Student: The target is a DUF3617 domain-containing protein from Sphingomonas.

Target sequence: MSPQSARPLFAAPLLLLAGAAPAPPLSPGAWRFTNTPVSATLDGRVLHDLPVGEITSETTCLTPEMAMQPAAWLARDLVHDCTLDQTSVAAGRVAITGHCPPQGAAFPPGRLTIAGTYTAGSYDLTFTTVSPDENGTMGFNGRMTGSLTGPCKPGE

Starting minibinder: MNYEEMLEKIKDPKLTVEELVGLLDMVIEEHEKYPDNGLYTPEEYKELRKLIFEREVELVREEKK

Predicted complex (target, then binder):
């Protein structure tokens, strides 16, 4: 064995990952998104008000790092309340399922579904929760839309 | 109808869904006209909307029993 330790041939680079990465499903950049509550139901009966009745709109930066986790980013407003179980963001379609803790007096623990379509610069999704218990099944649904508006501003 | 009177109306055991929707409309109209300086503070408005929603859930569940 040489004193210089002629073992350089075992330093195979971990470069299987050096191939071109596929473009992320949603392009990084500044996104304007809107969440629109649509209805709350009890055993399919539409109720007259909503547990959260406001349309919300925000702009946020989708970083290259978060763009590699598109389901987590799409569900980011719900992540504190729900755990994602199955996720797919591919071929122009979103399919996410999860489970959620109880919310207030009206919603026992429930299941989340997020589904719809996307392009590199837009999405149009429906979210639905279904919360059954012995007294009936509470449902809540809404729409999530977003569009890419440009590059992120410094400090976003 | 002030905040305390509205609470009493929402809790009325004989309240119907139709009456509850009337109360909801009153609460929303007051807030839209006078969001800060009306009959309800912003905090009272949020509480009334929550209670009205929960009350409708109760009334509909009672119909099924």
């Amino acid at each position: 064995m040489s004193p210089q330790s002629a073992r350089p041939l075992f330093a195979a680079p971990l470069l299987l990952l050096a191939g071109a990465a596929p473009a992320p499903p949603l392009s990084p950049g500044a996104w304007r998104f809107t969440n629109t509550p649509v209805s709350a139901t009890l055993d399919g009966r539409v109720l007259h008000d909503l547990p959260v009745g406001e349309i919300t709109s925000e702009t946020t930066c989708l970083t290259p790092e978060m763009a590699m986790q598109p389901a987590a980013w799409l569900a980011r407003d719900l992540v504190h309340d729900c755990t994602l179980d199955q996720t797919s963001v591919a071929a122009g379609r979103v399919a996410i399922t999860g489970h959620c803790p109880p919310q207030g007096a009206a919603f026992p623990p429930g299941r989340l579904t997020i589904a719809g379509t996307y392009t590199a610069g837009s999405y149009d999704l429906t979210f639905t929760t279904v919360s059954p218990d012995e007294n009936g099944t509470m449902g809540f649904n809404g729409r999530m839309t977003g569009s890419l508006t440009g590059p992120c501003k410094p400090g976003e | 109808m002030n905040y305390e009177e509205m609470l009493e109306k929402i809790k009325d055991p004989k309240l119907t869904v139709e009456e509850l929707v009337g109360l909801l409309d009153m609460v929303i109209e007051e807030h839209e006209k006078y969001p800060d300086n009306g009959l309800y503070t912003p905090e009272e408005y949020k509480e009334l909307r929550k209670l009205i929603f929960e009350r409708e859930v109760e009334l509909v569940r009672e119909e099924k029993k």

The structures and binding outcomes here are all predictions, with no measured affinities behind them.

The first step is L15I, at a binder loop leucine with no lasting target contact. What happens?

Tutor: It brings a predicted gain and becomes the current lead. Ile15 makes no lasting contact either, so the interface does not explain the improvement.

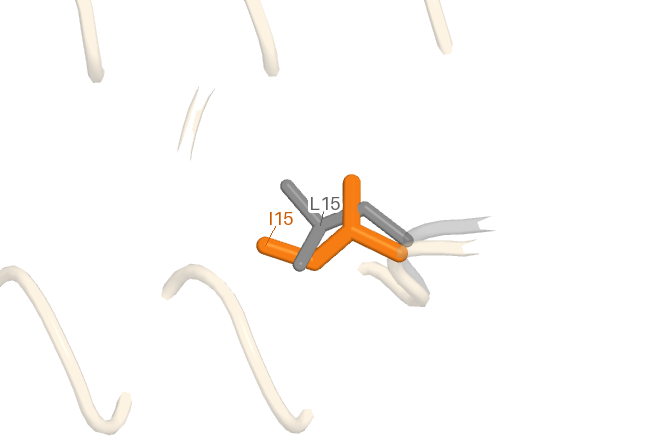
L15I, with no target residue near enough to draw; close-ups show old side chains gray, new ones orange and target residues blue. Only one of the repeated predictions is pictured each time, with dashes for its possible hydrogen bonds; some don't hold up in repeat predictions, and the text doesn't count them.

Student: What about L24H? Leu24, in the binder's second helix, rests against target His48 and Asp49.

Tutor: The predicted loss is large. His24 touches only target Asp49, which loses its salt bridge to binder Arg49 and now lies near binder Glu56, another acid. Leucine's shape may help keep these charges favorably arranged.

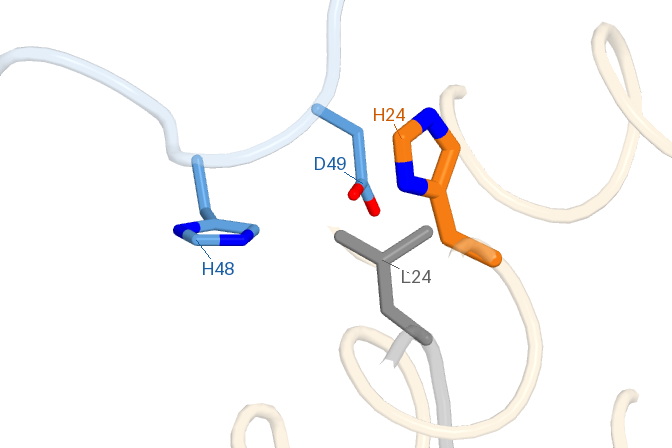
L24H beside target His48 and Asp49.

Student: L24E/E63P replaces that leucine along with Glu63, which forms a salt bridge from the binder's third helix to target Arg45.

Tutor: That is far inferior by the score, and no reliable complex emerges. Glutamate could repel target Asp49, while proline removes a charge pair and may distort the helix.

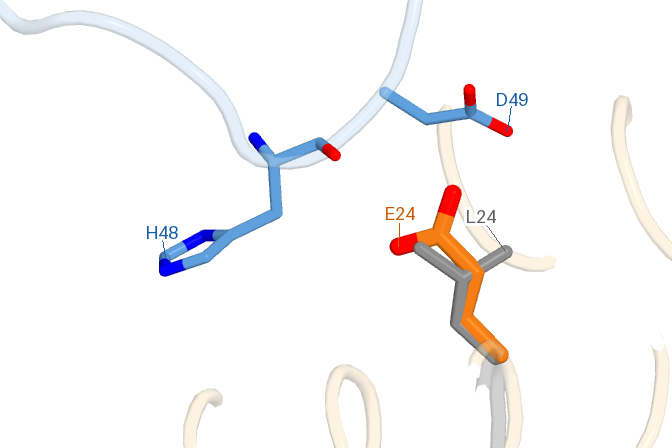
L24E overlaid on the earlier pose, near target His48 and Asp49.

Student: And L24F/E63I, at the same two positions?

Tutor: It is expected to be a much weaker binder, with its placement uncertain. Phenylalanine may fit poorly, and isoleucine cannot pair with target Arg45, but their effects cannot be separated.

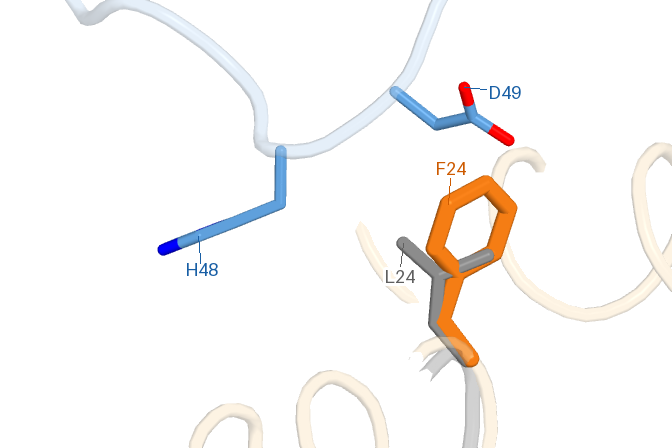
L24F overlaid on the earlier pose, by target His48 and Asp49.

Student: Next is R61E. Binder Arg61, in the third helix, touches target Asn135 and hydrogen-bonds to the backbone of Ala106.

Tutor: Reversing the charge is predicted to be very damaging, leaving no dependable binding geometry. Glutamate cannot donate that hydrogen bond and may be repelled by nearby target Asp133.

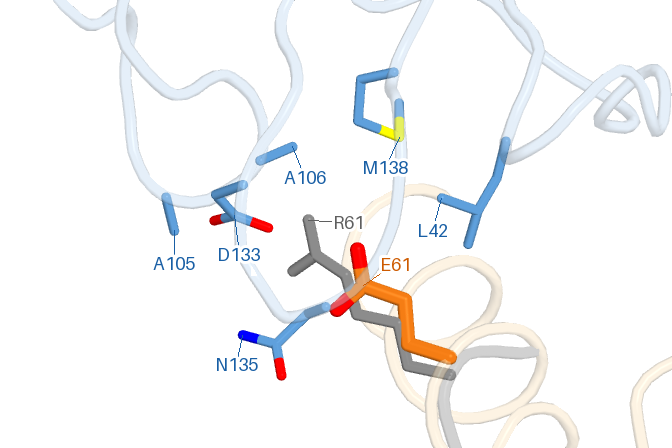
R61E overlaid on the earlier pose, near target Ala106, Asp133 and Asn135.

Student: How about T41N/V60L? Binder Thr41 lies in a loop without steady target contact, while Val60, in the third helix, meets target Leu42 and Arg45.

Tutor: The pair is predicted to be advantageous and joins L15I in the current lead. Asn41 has no steady partner, and Leu60 keeps valine's. Binder Arg61 adds contacts with target Leu42 and Asp133, plus a hydrogen bond to the Gly136 backbone. The larger leucine may help seat this end of the helix, though neither replacement can take sole credit.

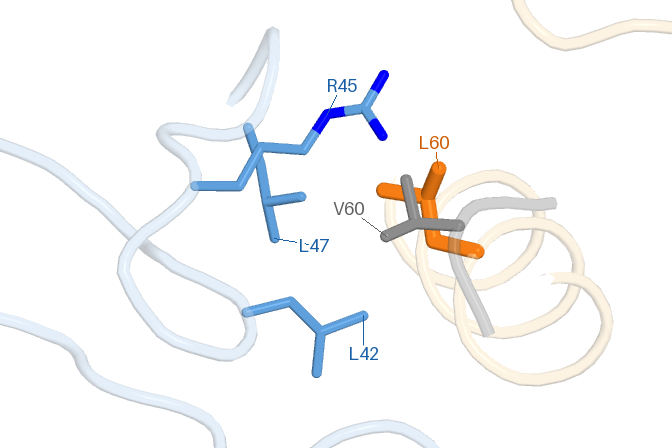
V60L beside target Leu42, Arg45 and Leu47.

Student: Now F53Y. Phe53, in the binder's third helix, nestles among target Ala40, Leu47, Asp49, Leu50, Pro51, Ala106, Phe107 and Met138.

Tutor: Adding the hydroxyl gives a large predicted loss. Tyr53 loses target Ala106, Phe107 and Met138, while binder Glu54 and Val57 let go of target Ala105 and Ala106, respectively. This mostly nonpolar pocket probably accommodates a polar tip poorly.

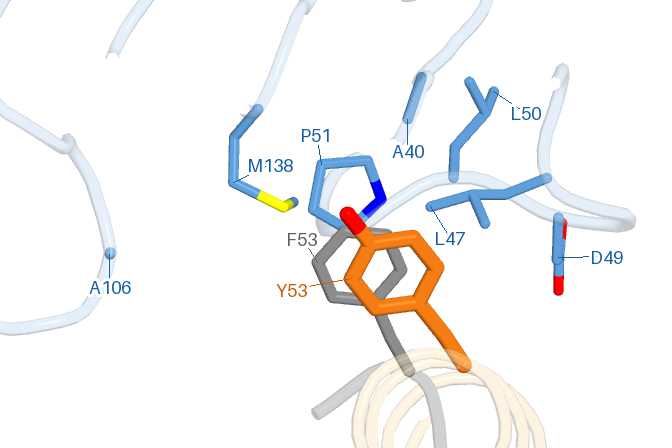
F53Y among target Ala40, Leu47, Pro51, Ala106 and Met138.

Student: What does L60R do to the leucine lying against target Leu42 and Arg45?

Tutor: It is predicted to be tolerated, scoring about the same, so the current lead keeps leucine. Arg60 touches target Arg45 despite their like charges but leaves Leu42, and binder Arg61 loses its recently added contacts. The contacts do not explain why this costs so little.

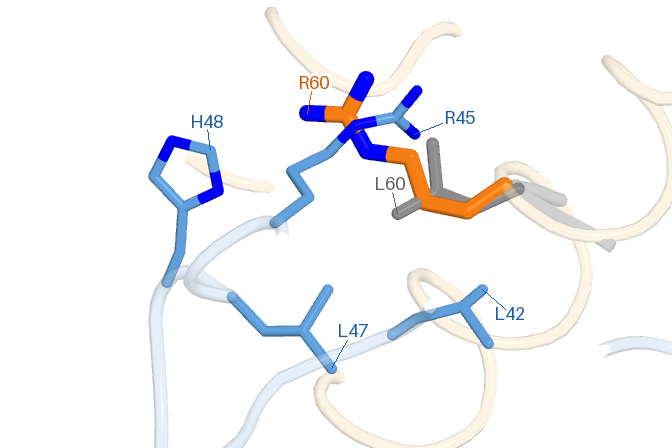
L60R near target Leu42 and Arg45.

Student: L24W puts tryptophan where leucine meets target His48 and Asp49.

Tutor: By the score, it is far inferior. Trp24 touches only target Asp49, which again loses binder Arg49 and sits near binder Glu56. Binder Phe53 also loses target Leu50, and a new contact between binder Lys65 and target Asn135 does not compensate. As with histidine, a ring seems to disturb the neighbors.

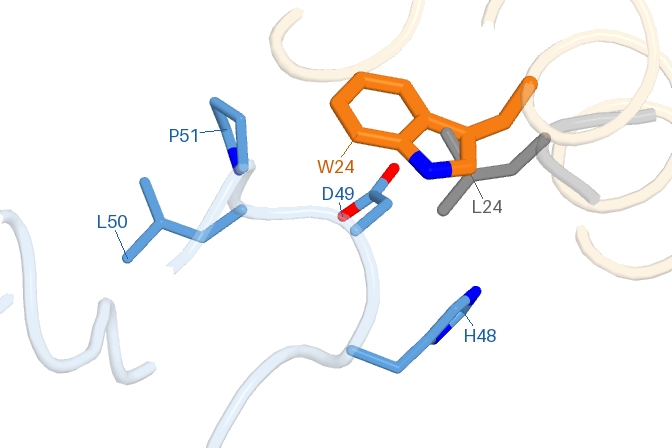
L24W beside target His48, Asp49, Leu50 and Pro51.

Student: Then R49H. Arg49, in the binder's third helix, forms salt bridges with target Asp49 and Glu54.

Tutor: A much weaker binder is expected. His49 touches and hydrogen-bonds to target Asp49, but both salt bridges disappear. Shorter and mostly neutral, histidine probably cannot serve both acids.

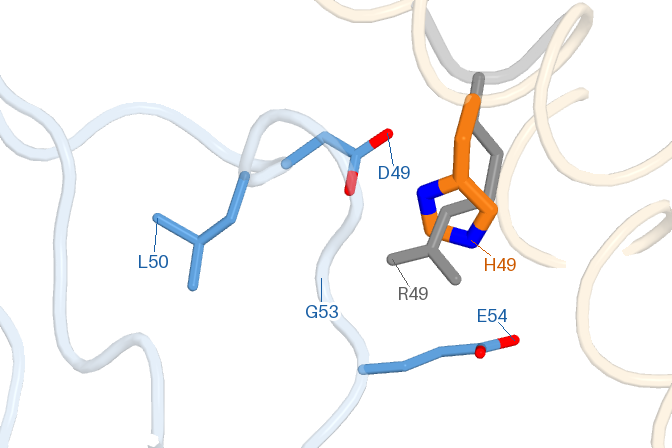
R49H near target Asp49 and Glu54.

Student: R49L/E56Y changes that arginine and binder Glu56, one of its helix mates, which touches target Leu47 and hydrogen-bonds to both the side chain and backbone of His48.

Tutor: Together they produce a large predicted loss, with no trustworthy arrangement of the chains. Leucine cannot form salt bridges, and tyrosine probably cannot reproduce glutamate's hydrogen bonds.

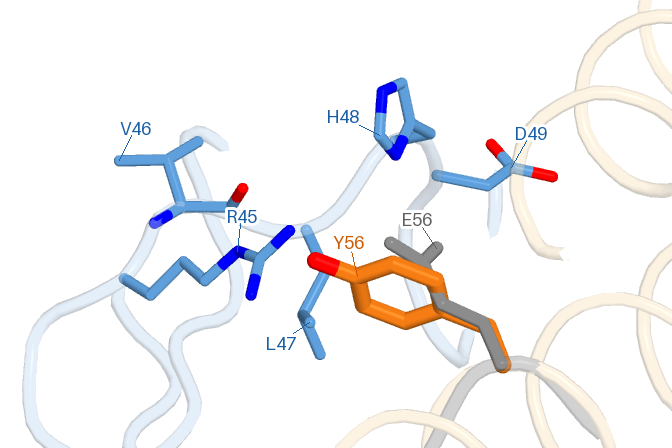
E56Y overlaid on the earlier pose, near target Leu47, His48 and Asp49.

Student: What of R49Y/R61Q? Binder Arg49 bridges the two target acids, and Arg61 reaches target Leu42, Asp133, Asn135 and the backbones of Ala106 and Gly136.

Tutor: This is predicted to be severely damaging, and the docking is unresolved. Both positive charges vanish from acidic surroundings, so either replacement could contribute.

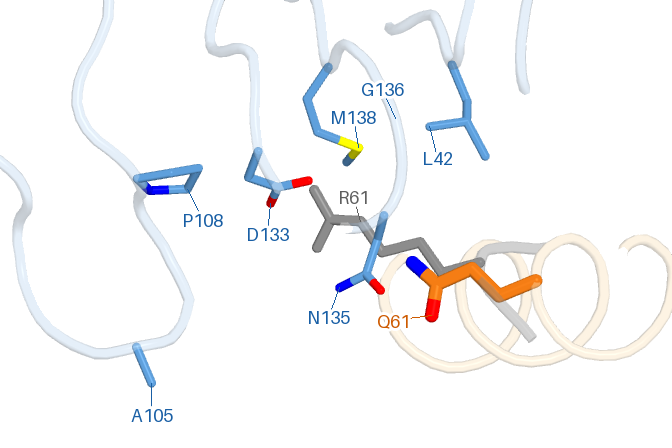
R61Q near target Leu42, Asp133, Asn135 and Gly136.

Student: And E56Y alone, at the glutamate holding target Leu47 and His48?

Tutor: It scores as far inferior, again without a credible complex. This replacement therefore suffices for a large predicted loss even with binder Arg49 intact, likely because a bulky ring cannot match the carboxylate's fit to target His48.

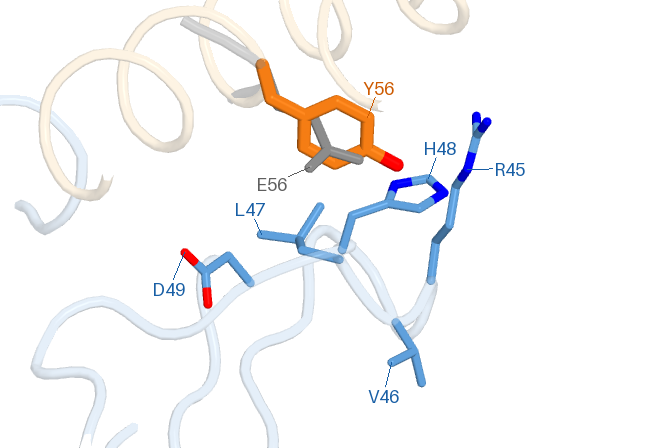
E56Y alone, overlaid on the earlier pose by target Leu47 and His48.

Student: V21H/F53I alters Val21, which touches target His48 from the binder's second helix, and the phenylalanine in the nonpolar pocket.

Tutor: Expect a far weaker binder, whose position cannot be pinned down. Isoleucine may underfill the pocket, or histidine may crowd target His48.

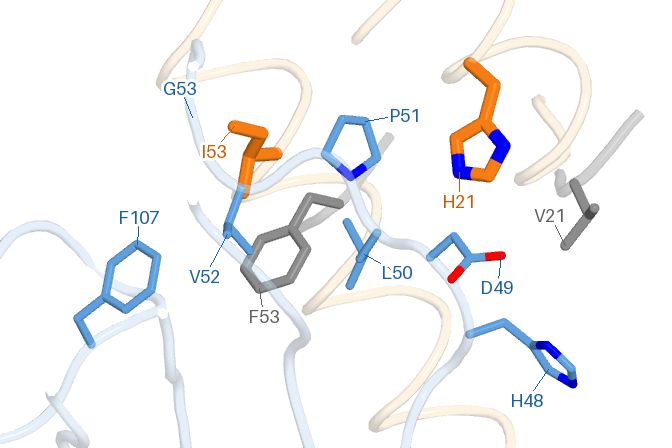
V21H/F53I near target His48, Leu50, Pro51 and Phe107.

Student: R49Q/E56D replaces the binder's partners for the two target acids and for His48. How does it fare?

Tutor: There is a large predicted loss and no convincing bound structure. Glutamine lacks arginine's charge, and aspartate may be too short for glutamate's hydrogen bonds, though its own effect is not isolated.

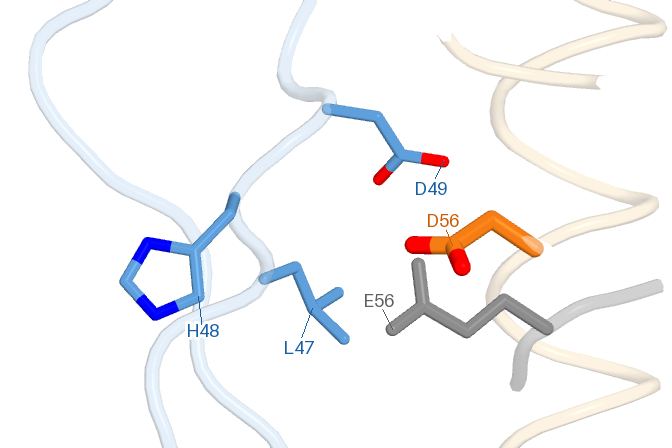
E56D beside target Leu47, His48 and Asp49.

Student: With R49M, methionine replaces the arginine paired with target Asp49 and Glu54.

Tutor: It is predicted to be highly damaging. Met49 only grazes target Asp49 and Leu50. Binder His31 and Tyr45 pick up target Glu54, but binder Leu24 loses target His48, and Leu60 and Arg61 lose target Leu42. Length without positive charge seems insufficient.

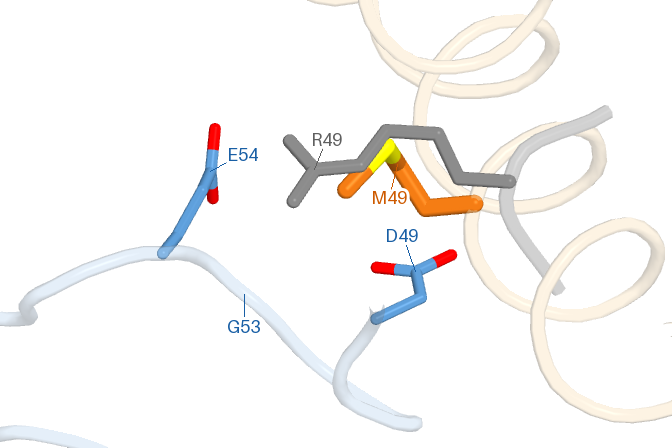
R49M near target Asp49, Gly53 and Glu54.

Student: Next, E56K/L60D changes the glutamate bonded to target His48 and the leucine against target Leu42 and Arg45.

Tutor: The variant is greatly inferior by the score, and how it would sit is unclear. Lysine cannot accept glutamate's hydrogen bonds, and aspartate offers little nonpolar surface. Either might matter.

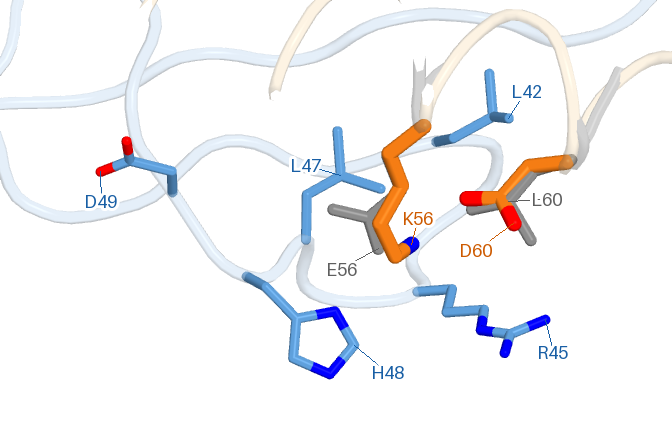
E56K/L60D overlaid on the earlier pose, near target Leu42, Arg45 and His48.

Student: What about E54I/E63K? Glu54, in the binder's third helix, hydrogen-bonds to the backbone of target Ala105, and binder Glu63 pairs with target Arg45.

Tutor: Binding is expected to be much weaker. Ile54 touches target Ala105 without the hydrogen bond, and Lys63 finds no steady partner. Binder Val57 and Arg61 both lose target Ala106. Removing two polar anchors together may loosen the helix.

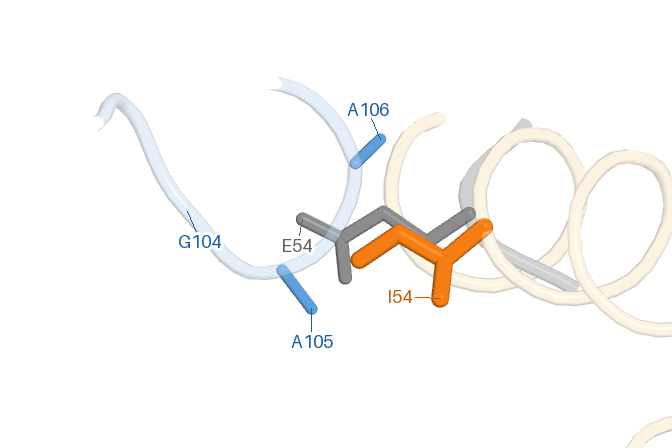
E54I beside target Gly104, Ala105 and Ala106.

Student: L60V/R61K restores valine against target Leu42 and Arg45, and replaces the arginine bonded to the target's Ala106 and Gly136 backbones.

Tutor: It gives a clear but more moderate predicted loss. Val60 keeps both partners. Lys61 touches target Leu42 and Asn135 and forms a salt bridge with Asp133, but lacks both backbone hydrogen bonds. Arginine's branched tip may offer more than charge, although the smaller valine could also contribute.

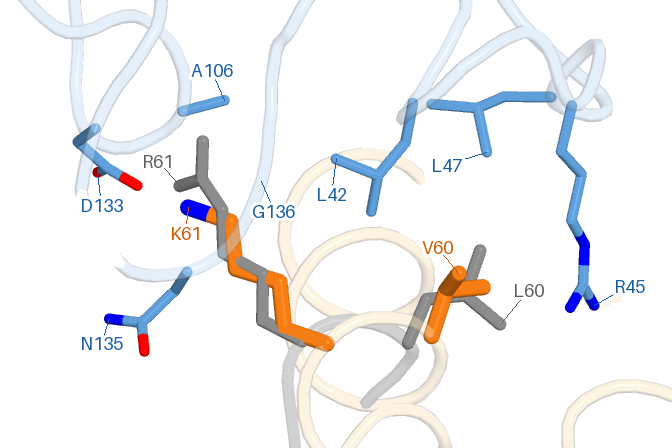
L60V/R61K near target Leu42, Arg45, Asp133 and Gly136.

Student: Which design comes out best overall?

Tutor: The one carrying L15I/T41N/V60L, which is far superior to the start by the score and has a confidently modelled interface.

Final sequence: MNYEEMLEKIKDPKITVEELVGLLDMVIEEHEKYPDNGLYNPEEYKELRKLIFEREVELLREEKK

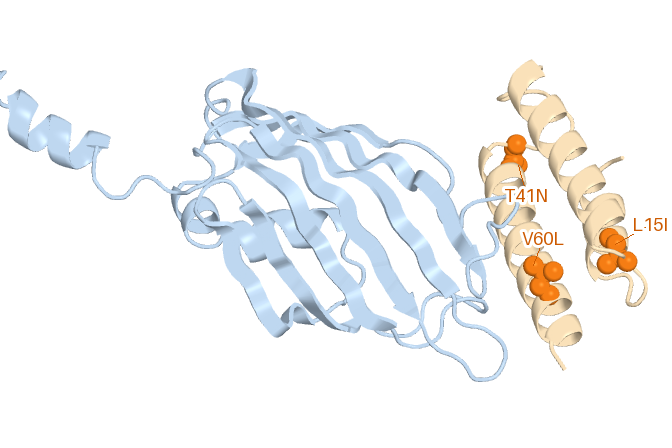
The final complex, with the target pale blue, the binder pale orange and side chains changed from the start as orange spheres.

Student: So what does this target want from a binder?

Tutor: The predictions favor a helix that places Phe53 in the target's nonpolar pocket, with polar anchors around it. Binder Arg49 pairs with target Asp49 and Glu54, binder Glu56 hydrogen-bonds to target His48, and binder Arg61 reaches the target's Ala106 and Gly136 backbones. From the neighboring helix, Leu24 fits against target His48 and Asp49. Binder position 60 is more forgiving, taking leucine or arginine.

Binder Val21 and Val57 add nonpolar contacts, Glu54 a backbone hydrogen bond, and Glu63 and Lys64 salt bridges to target Arg45 and Asp43, though none is changed on its own. In the binder, the predictions argue against rings at 24, uncharged residues at 49, tyrosine at 53 or 56, and an acid at 61.